# A nanobody against the CS1 fimbrial major subunit

The target is the CS1 type fimbrial major subunit from Gammaproteobacteria: MPTEAFYVQPIGGDNWISTPQKLAYNPYTKKLDKLSKQMEAKSTIGSITGYLTNPAVMASGSDNIALSVKLGGVALSTTSTEVIKADDAKTGKLLELEVIPADAPVNGYAPGSYQGVVSMIFESEAP

The starting nanobody, numbered sequentially along the chain: QVQLQESGGGLVQPGGSLRLSCAASGDLSRLYSMGWYRQAPGHQRELVAVKYSDGSTDYTESVKGRFTISRDNARKMVYLQMNSLKPEDTAVYYCNAILEYRGDEITLRIHYWGQGTQVTVSS

Structure prediction before any mutation:
Amino acid sequence: MPTEAFYVQPIGGDNWISTPQKLAYNPYTKKLDKLSKQMEAKSTIGSITGYLTNPAVMASGSDNIALSVKLGGVALSTTSTEVIKADDAKTGKLLELEVIPADAPVNGYAPGSYQGVVSMIFESEAP
Amino acid sequence: QVQLQESGGGLVQPGGSLRLSCAASGDLSRLYSMGWYRQAPGHQRELVAVKYSDGSTDYTESVKGRFTISRDNARKMVYLQMNSLKPEDTAVYYCNAILEYRGDEITLRIHYWGQGTQVTVSS
Repeated sequence: MPTEAFYVQPIGGDNWISTPQKLAYNPYTKKLDKLSKQMEAKSTIGSITGYLTNPAVMASGSDNIALSVKLGGVALSTTSTEVIKADDAKTGKLLELEVIPADAPVNGYAPGSYQGVVSMIFESEAP
Repeated sequence: QVQLQESGGGLVQPGGSLRLSCAASGDLSRLYSMGWYRQAPGHQRELVAVKYSDGSTDYTESVKGRFTISRDNARKMVYLQMNSLKPEDTAVYYCNAILEYRGDEITLRIHYWGQGTQVTVSS
């Protein structure tokens, strides 16, 4: 079989678990800190496109905080968009994944233990 | 990385049966689920059946009682047994795997897809 490569994944496999994935509240900026982790991506097929299966949120009971998701500076939504051009994808690239909580309301975030799932689909097709 | 290869599609008469197979390769240690989706021309890809790593299953309503998903962990295979096939089951069937990377607050889920296998139910 031809040696094809196509992946977008957290660097190092278990890297995601071995580092803190908790978003700290900063009372001076009134923001939750973003999550920033390195991803590795490669495709010998062509460019890489990506999208979210659902809008990303984190929740504590009925309280929600919307999440913005960027990969390599490219905002992901439920609409597919190009993340890596074919030439860069062919050799492989490290990209920053950013998960950015929406700002708090005037009175701050509701207290709670927030959790969320960022669910992504990546595709690659020959030019 | 994970690679998926479907097989077993074909042409079958209404009321017939087919068994789809999906061979998985690569690192499945973080597998959250494996399943089957289908896409007919002019329609969005839809879930057909999924088997989660805890052993539970789910099926779209239109296939309940007719389709059965099963998995052979030793051979890294997932199967879809399709009985009592109807013309509306005609579609390209895709194997799907979801890997999960858990964190304290944020969990990533990344989908992997096969290339698809055609199922045609026609007189």

All structures and binding outcomes here come from computation, with no experiments behind them.

## The middle and base of CDR3

Step 1 makes the change E105L in the binder's CDR3, where the glutamate lies against target K22 and hydrogen-bonds to the backbone of Q21, L23 and G116. Predicted binding is essentially unchanged. Leucine keeps the backbone links to Q21 and G116 and leans on Q21 and L23, suggesting that the charge is dispensable. The starting design remains the reference, the best so far.

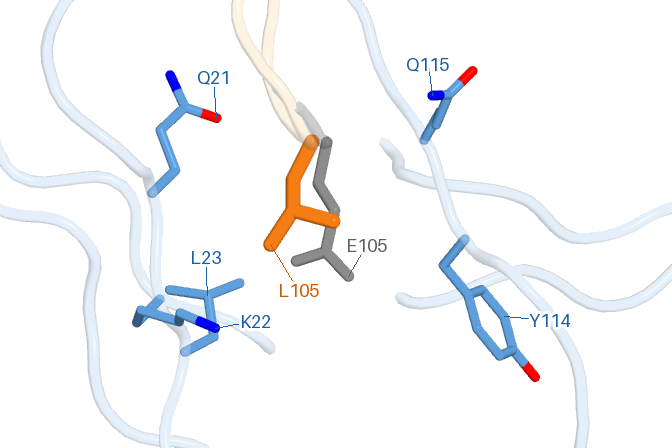
E105L near target Q21, K22 and L23, with the old side chain gray, the new one orange and target residues blue. Here and below, any dashes link polar atoms that lie close in one sampled model; a bond that most other predictions lack is treated as absent in the text.

Step 2 combines D104S and L108P. Binder D104 has a backbone hydrogen bond with target Q115, while L108 nestles against W16, L97 and V118. The pair ranks far lower. Serine keeps its link and adds bonds to Q21, but proline only grazes V118 and M120. Lost hydrophobic contact and a distorted strand are plausible causes, though the changes are not separated.

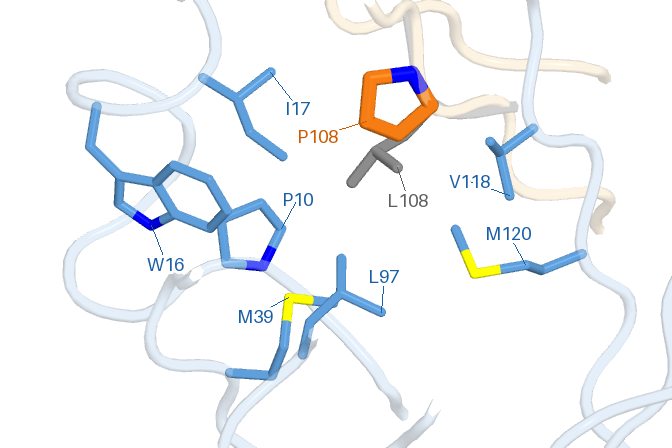
L108P with target W16, L97, V118 and M120.

Step 3 tries H111S. This CDR3 histidine touches target T53 and I121, hydrogen-bonds to S119 and pairs its backbone with M120. The design ranks level with the reference. Serine retains the pairing and the I121 contact, so the ring apparently adds little.

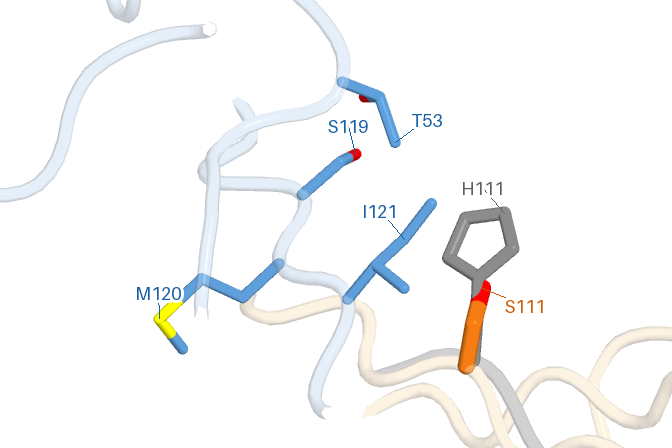
H111S beside target T53, S119, M120 and I121.

Step 4 brings together Y101F, E105R and I106L. In the reference, Y101 rests on target P10 and W16, E105 lies by Q21 to L23, and I106 sits among W16, L23, L35 and M58. There is no clear predicted gain or loss. Phenylalanine preserves the tyrosine's contacts, arginine lies along Q21 and L23, and leucine trades packing against W16 for L67, V99 and G116. The pocket seems to accept either branched hydrophobic residue.

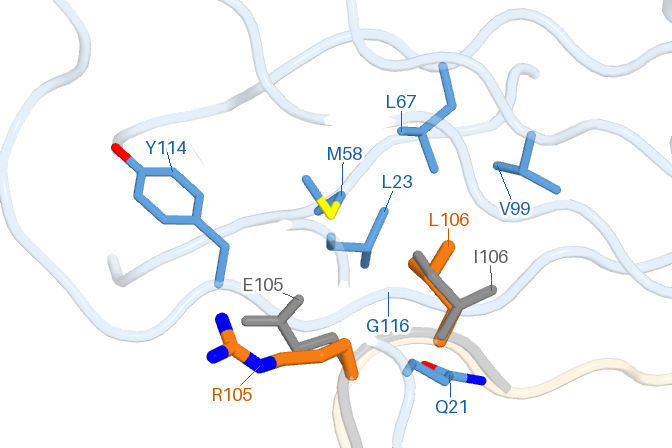
I106L and E105R among target Q21, L23, M58, L67 and V99.

Step 5 pairs L108F, at the leucine touching target W16, L97 and V118, with Y112R, at a CDR3 tyrosine that only brushes V8 and Q9. Predicted binding holds steady. Phenylalanine reaches further, to L35, V99 and M120, while arginine stays peripheral. Binder Y101 and I106 lose contacts with target W16, which may offset the extra packing.

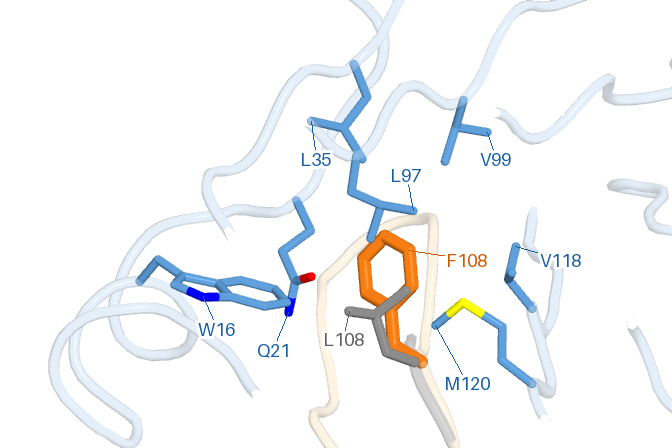
L108F surrounded by target W16, L35, L97, V99, V118 and M120.

Step 6 introduces E105P and L108P, replacing the glutamate paired with target Q21 and G116 and the leucine beside W16. The result is a large predicted loss, and the binder cannot be placed reliably. Proline lacks a backbone NH and restricts the chain's shape, which probably suits this hydrogen-bonded stretch poorly.

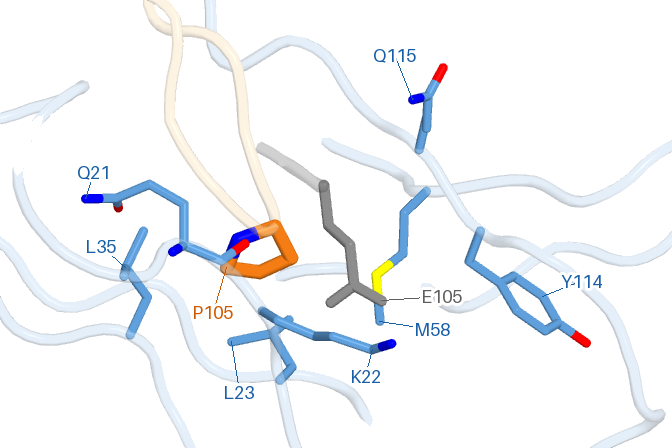
E105P laid onto the earlier design's pose, near target Q21, K22 and L23.

## The edges of the CDR3 contact

Step 7 is G103S, at a glycine with only glancing contact to target W16 and Q21. It ranks about the same. Serine settles against Q21 and binder I106 reaches target V99, but Y101 and I106 lose their hold on target W16, perhaps an even trade.

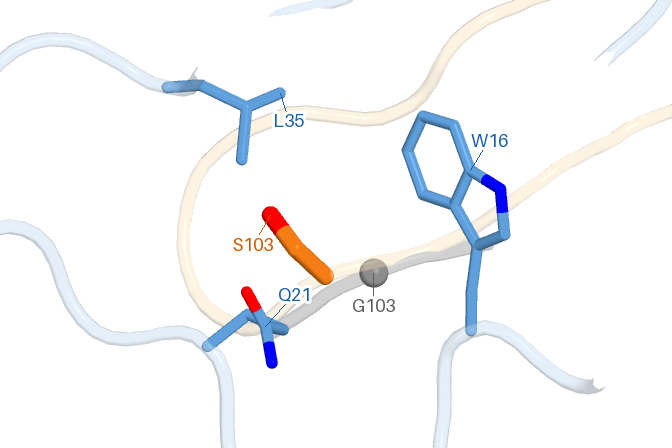
G103S near target W16, Q21 and L35.

Step 8 makes Y112F, removing the hydroxyl from the tyrosine that skims target V8 and Q9. The prediction hardly moves. Phenylalanine just reaches V8, so the hydroxyl seems to have had little to do.

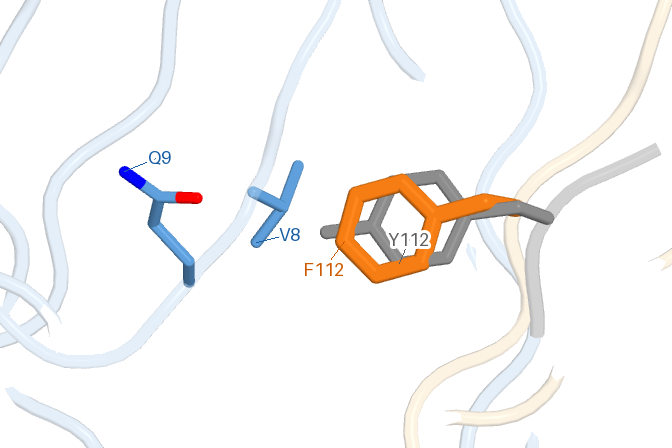
Y112F next to target V8 and Q9.

Step 9 joins G103K to L108M, changing the glycine near target W16 and Q21 and the leucine against W16, L97 and V118. Together they are predicted to diminish binding sharply. Lysine meets W16 and L35, while methionine gives up V118 and adds P10, M39 and M120. Binder I106 loses target W16, but that also happens in neutral steps. A charge in hydrophobic surroundings may be the cost, although neither change is tested alone.

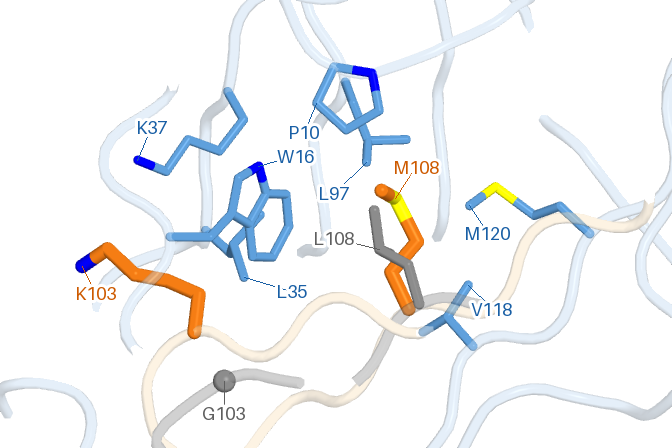
L108M and G103K with target P10, W16, L35, L97 and M120.

Step 10 tries Y112N at the tyrosine loosely adjoining target V8 and Q9. The effect on predicted binding is negligible. Asparagine makes no lasting contact, suggesting that this side chain matters little in this pose. The starting design is still the reference.

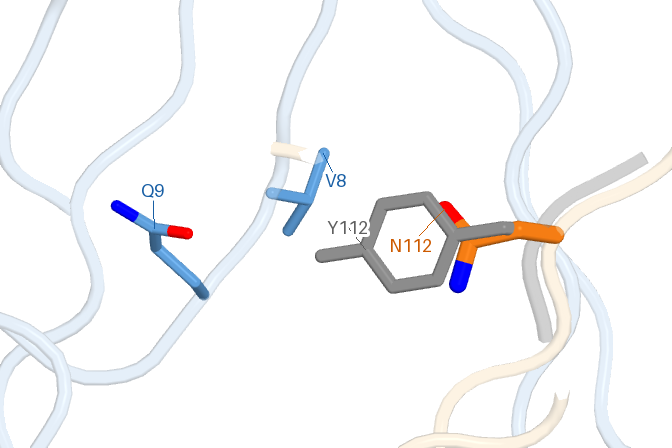
Y112N near target V8 and Q9.

## CDR3 along the target's strand

Step 11 makes T107S, at a threonine whose backbone pairs with target G116 and V118. This is predicted to boost binding, and the variant becomes the reference. Serine keeps the same pairing, and neighbouring I106 now touches target G116. Removing a methyl group may let the chains sit closer, but the contacts offer little explanation.

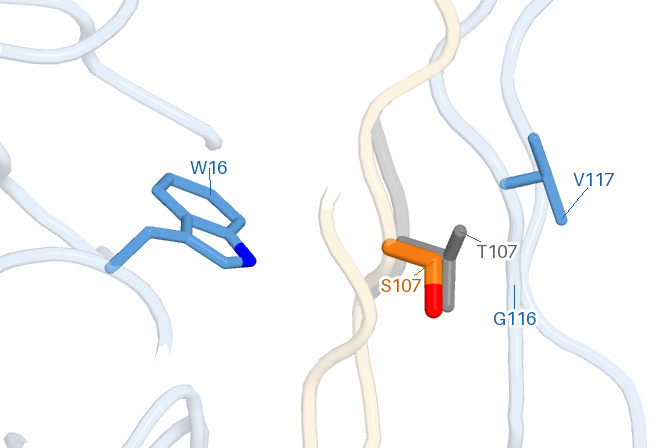
T107S with target W16, G116 and V117.

Step 12 combines G103S, E105L and R109K. G103 is close to target W16 and Q21, E105 pairs with Q21 and G116, and R109 pairs with V118 and M120 while lying over V117 and S119. The design ranks higher and takes over as the reference.

CDR3 slides two residues along the target's strand: L105 now pairs with target V118, and K109 with M120 and F122. Binder S103 meets target I17, and Y101 leaves W16 to hydrogen-bond with Q9. Because side chains alternate sides along a strand, such a slide keeps each facing the same way while giving it new neighbours, which may fit better. G103S and E105L were each neutral on the starting design, but R109K is never isolated, so the credit belongs to the combination.

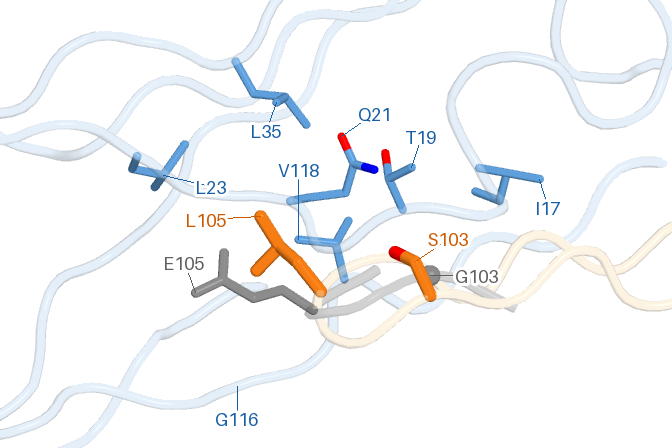
E105L and G103S near target I17, Q21, L23 and V118, with the old binder laid onto the new pose.

Step 13 pairs L108I with H111S. In this pose, L108 touches target M39 and F122, while H111 lies against I121 and E123 and pairs with F122. The outcome is a predicted gain, and both changes enter the reference. Isoleucine adds P10 and W16, serine hydrogen-bonds to E123, and binder framework residues R45 and Y94 reach target P127. Better hydrophobic packing and a new polar partner could both contribute. H111S was neutral in step 3, but it had different neighbours then.

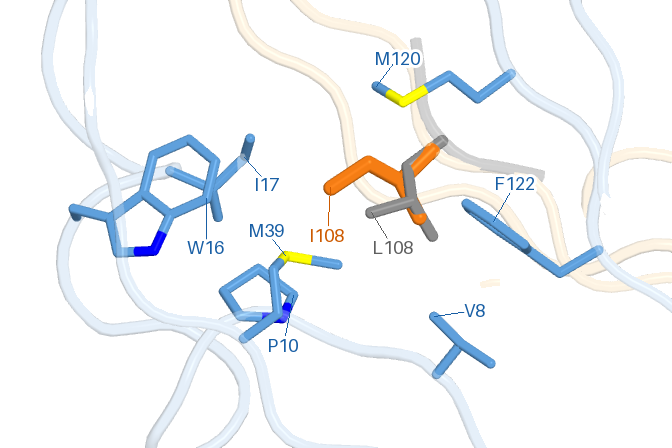
L108I among target P10, W16, M39 and F122.

## The target's hydrophobic face and its rim

Step 14 tests Y101R. The tyrosine hydrogen-bonds to target Q9 and covers P10, G13 and I17. The variant ranks alongside the reference and is not kept. Arginine holds the Q9 bond and forms a salt bridge with D14, but lets go of P10, and binder I108 loses target W16. An exposed salt bridge competes with water, so it may merely repay the lost packing.

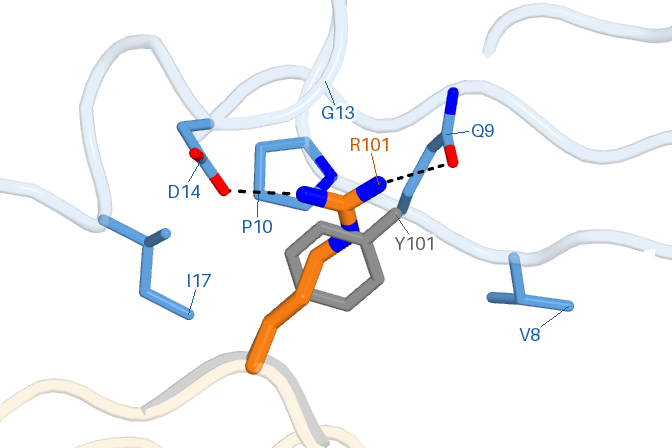
Y101R with target Q9, P10, G13, D14 and I17.

Step 15 makes S103G, L105F and I106L. S103 touches target I17, L105 contacts Q21, L23 and M58, and I106 sits against W16, I17 and Q21. Predicted binding stays much the same, as does the reference. Phenylalanine extends to L35, L67 and V99, and leucine adds L35 and V118, while glycine scarcely reaches I17. Binder R102, D104 and I108 each give up a contact, possibly cancelling any benefit of the added bulk.

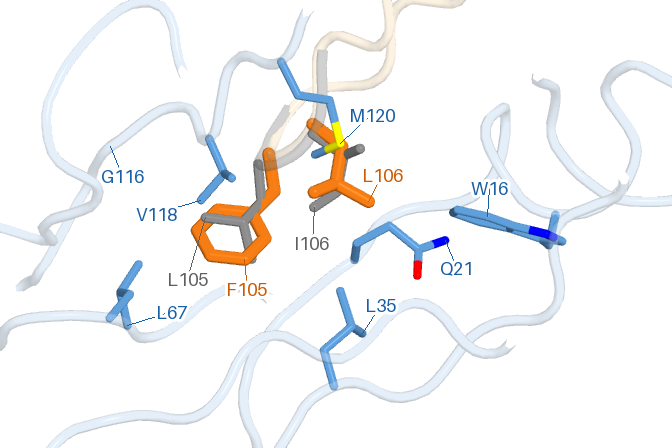
L105F and I106L among target W16, Q21, L35, L67 and V118.

Step 16 combines Y101K, I108K and K109V. Y101 bonds to target Q9, I108 fills the space by P10, W16, M39 and F122, and K109 pairs with M120 and F122 and bonds to S119. This design ranks far lower and yields no trustworthy bound structure. Burying lysine at 108 is a likely problem, though the other changes may share the blame.

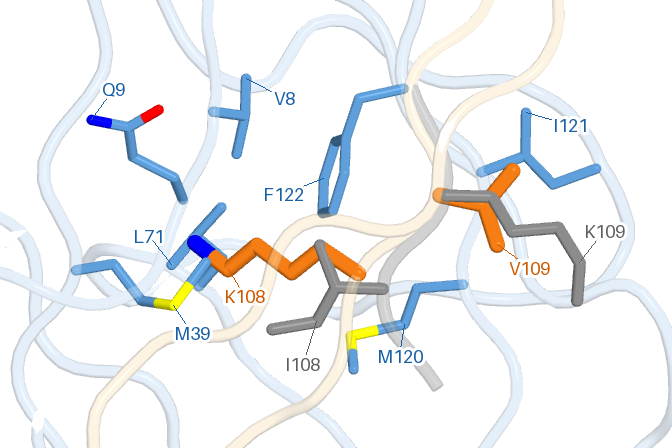
I108K and K109V laid onto the earlier design's pose, near target M39, M120, I121 and F122.

## The whole interface

The best design comes from step 13 and carries G103S, E105L, T107S, L108I, R109K and H111S. It shows a large predicted gain over the start, with a confidently modelled interface.

Its sequence is: QVQLQESGGGLVQPGGSLRLSCAASGDLSRLYSMGWYRQAPGHQRELVAVKYSDGSTDYTESVKGRFTISRDNARKMVYLQMNSLKPEDTAVYYCNAILEYRSDLISIKISYWGQGTQVTVSS

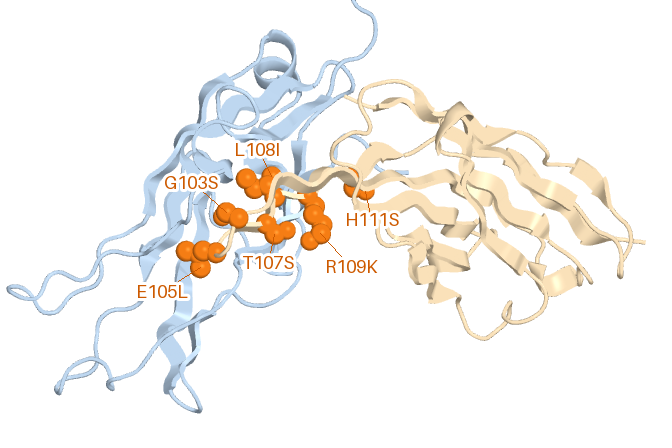
The final complex, with the target pale blue, the binder pale orange and side chains that differ from the start as orange spheres.

The predictions favor a CDR3 that lies as an extra strand beside the target's own, with binder positions 105, 107, 109 and 111 pairing through their backbones with target V118, M120 and F122. Serine is preferred to threonine at 107. Lysine at 109 and serine at 111, each adopted alongside other changes, hydrogen-bond to target S119 and E123.

In this pose, the favored packing is hydrophobic: binder L105 by target L23 and M58, I106 by W16 and I17, I108 among P10, W16, M39 and F122, and I110 against F6 and V8. Extra bulk brings no evident reward. At the rim, either tyrosine or arginine at 101 can bond to target Q9, and CDR1's R30 keeps a salt bridge with target D14.

The predictions argue against proline within the paired stretch and against lysine facing the hydrophobic surface, as at 103 or 108, although each was tried only in combination.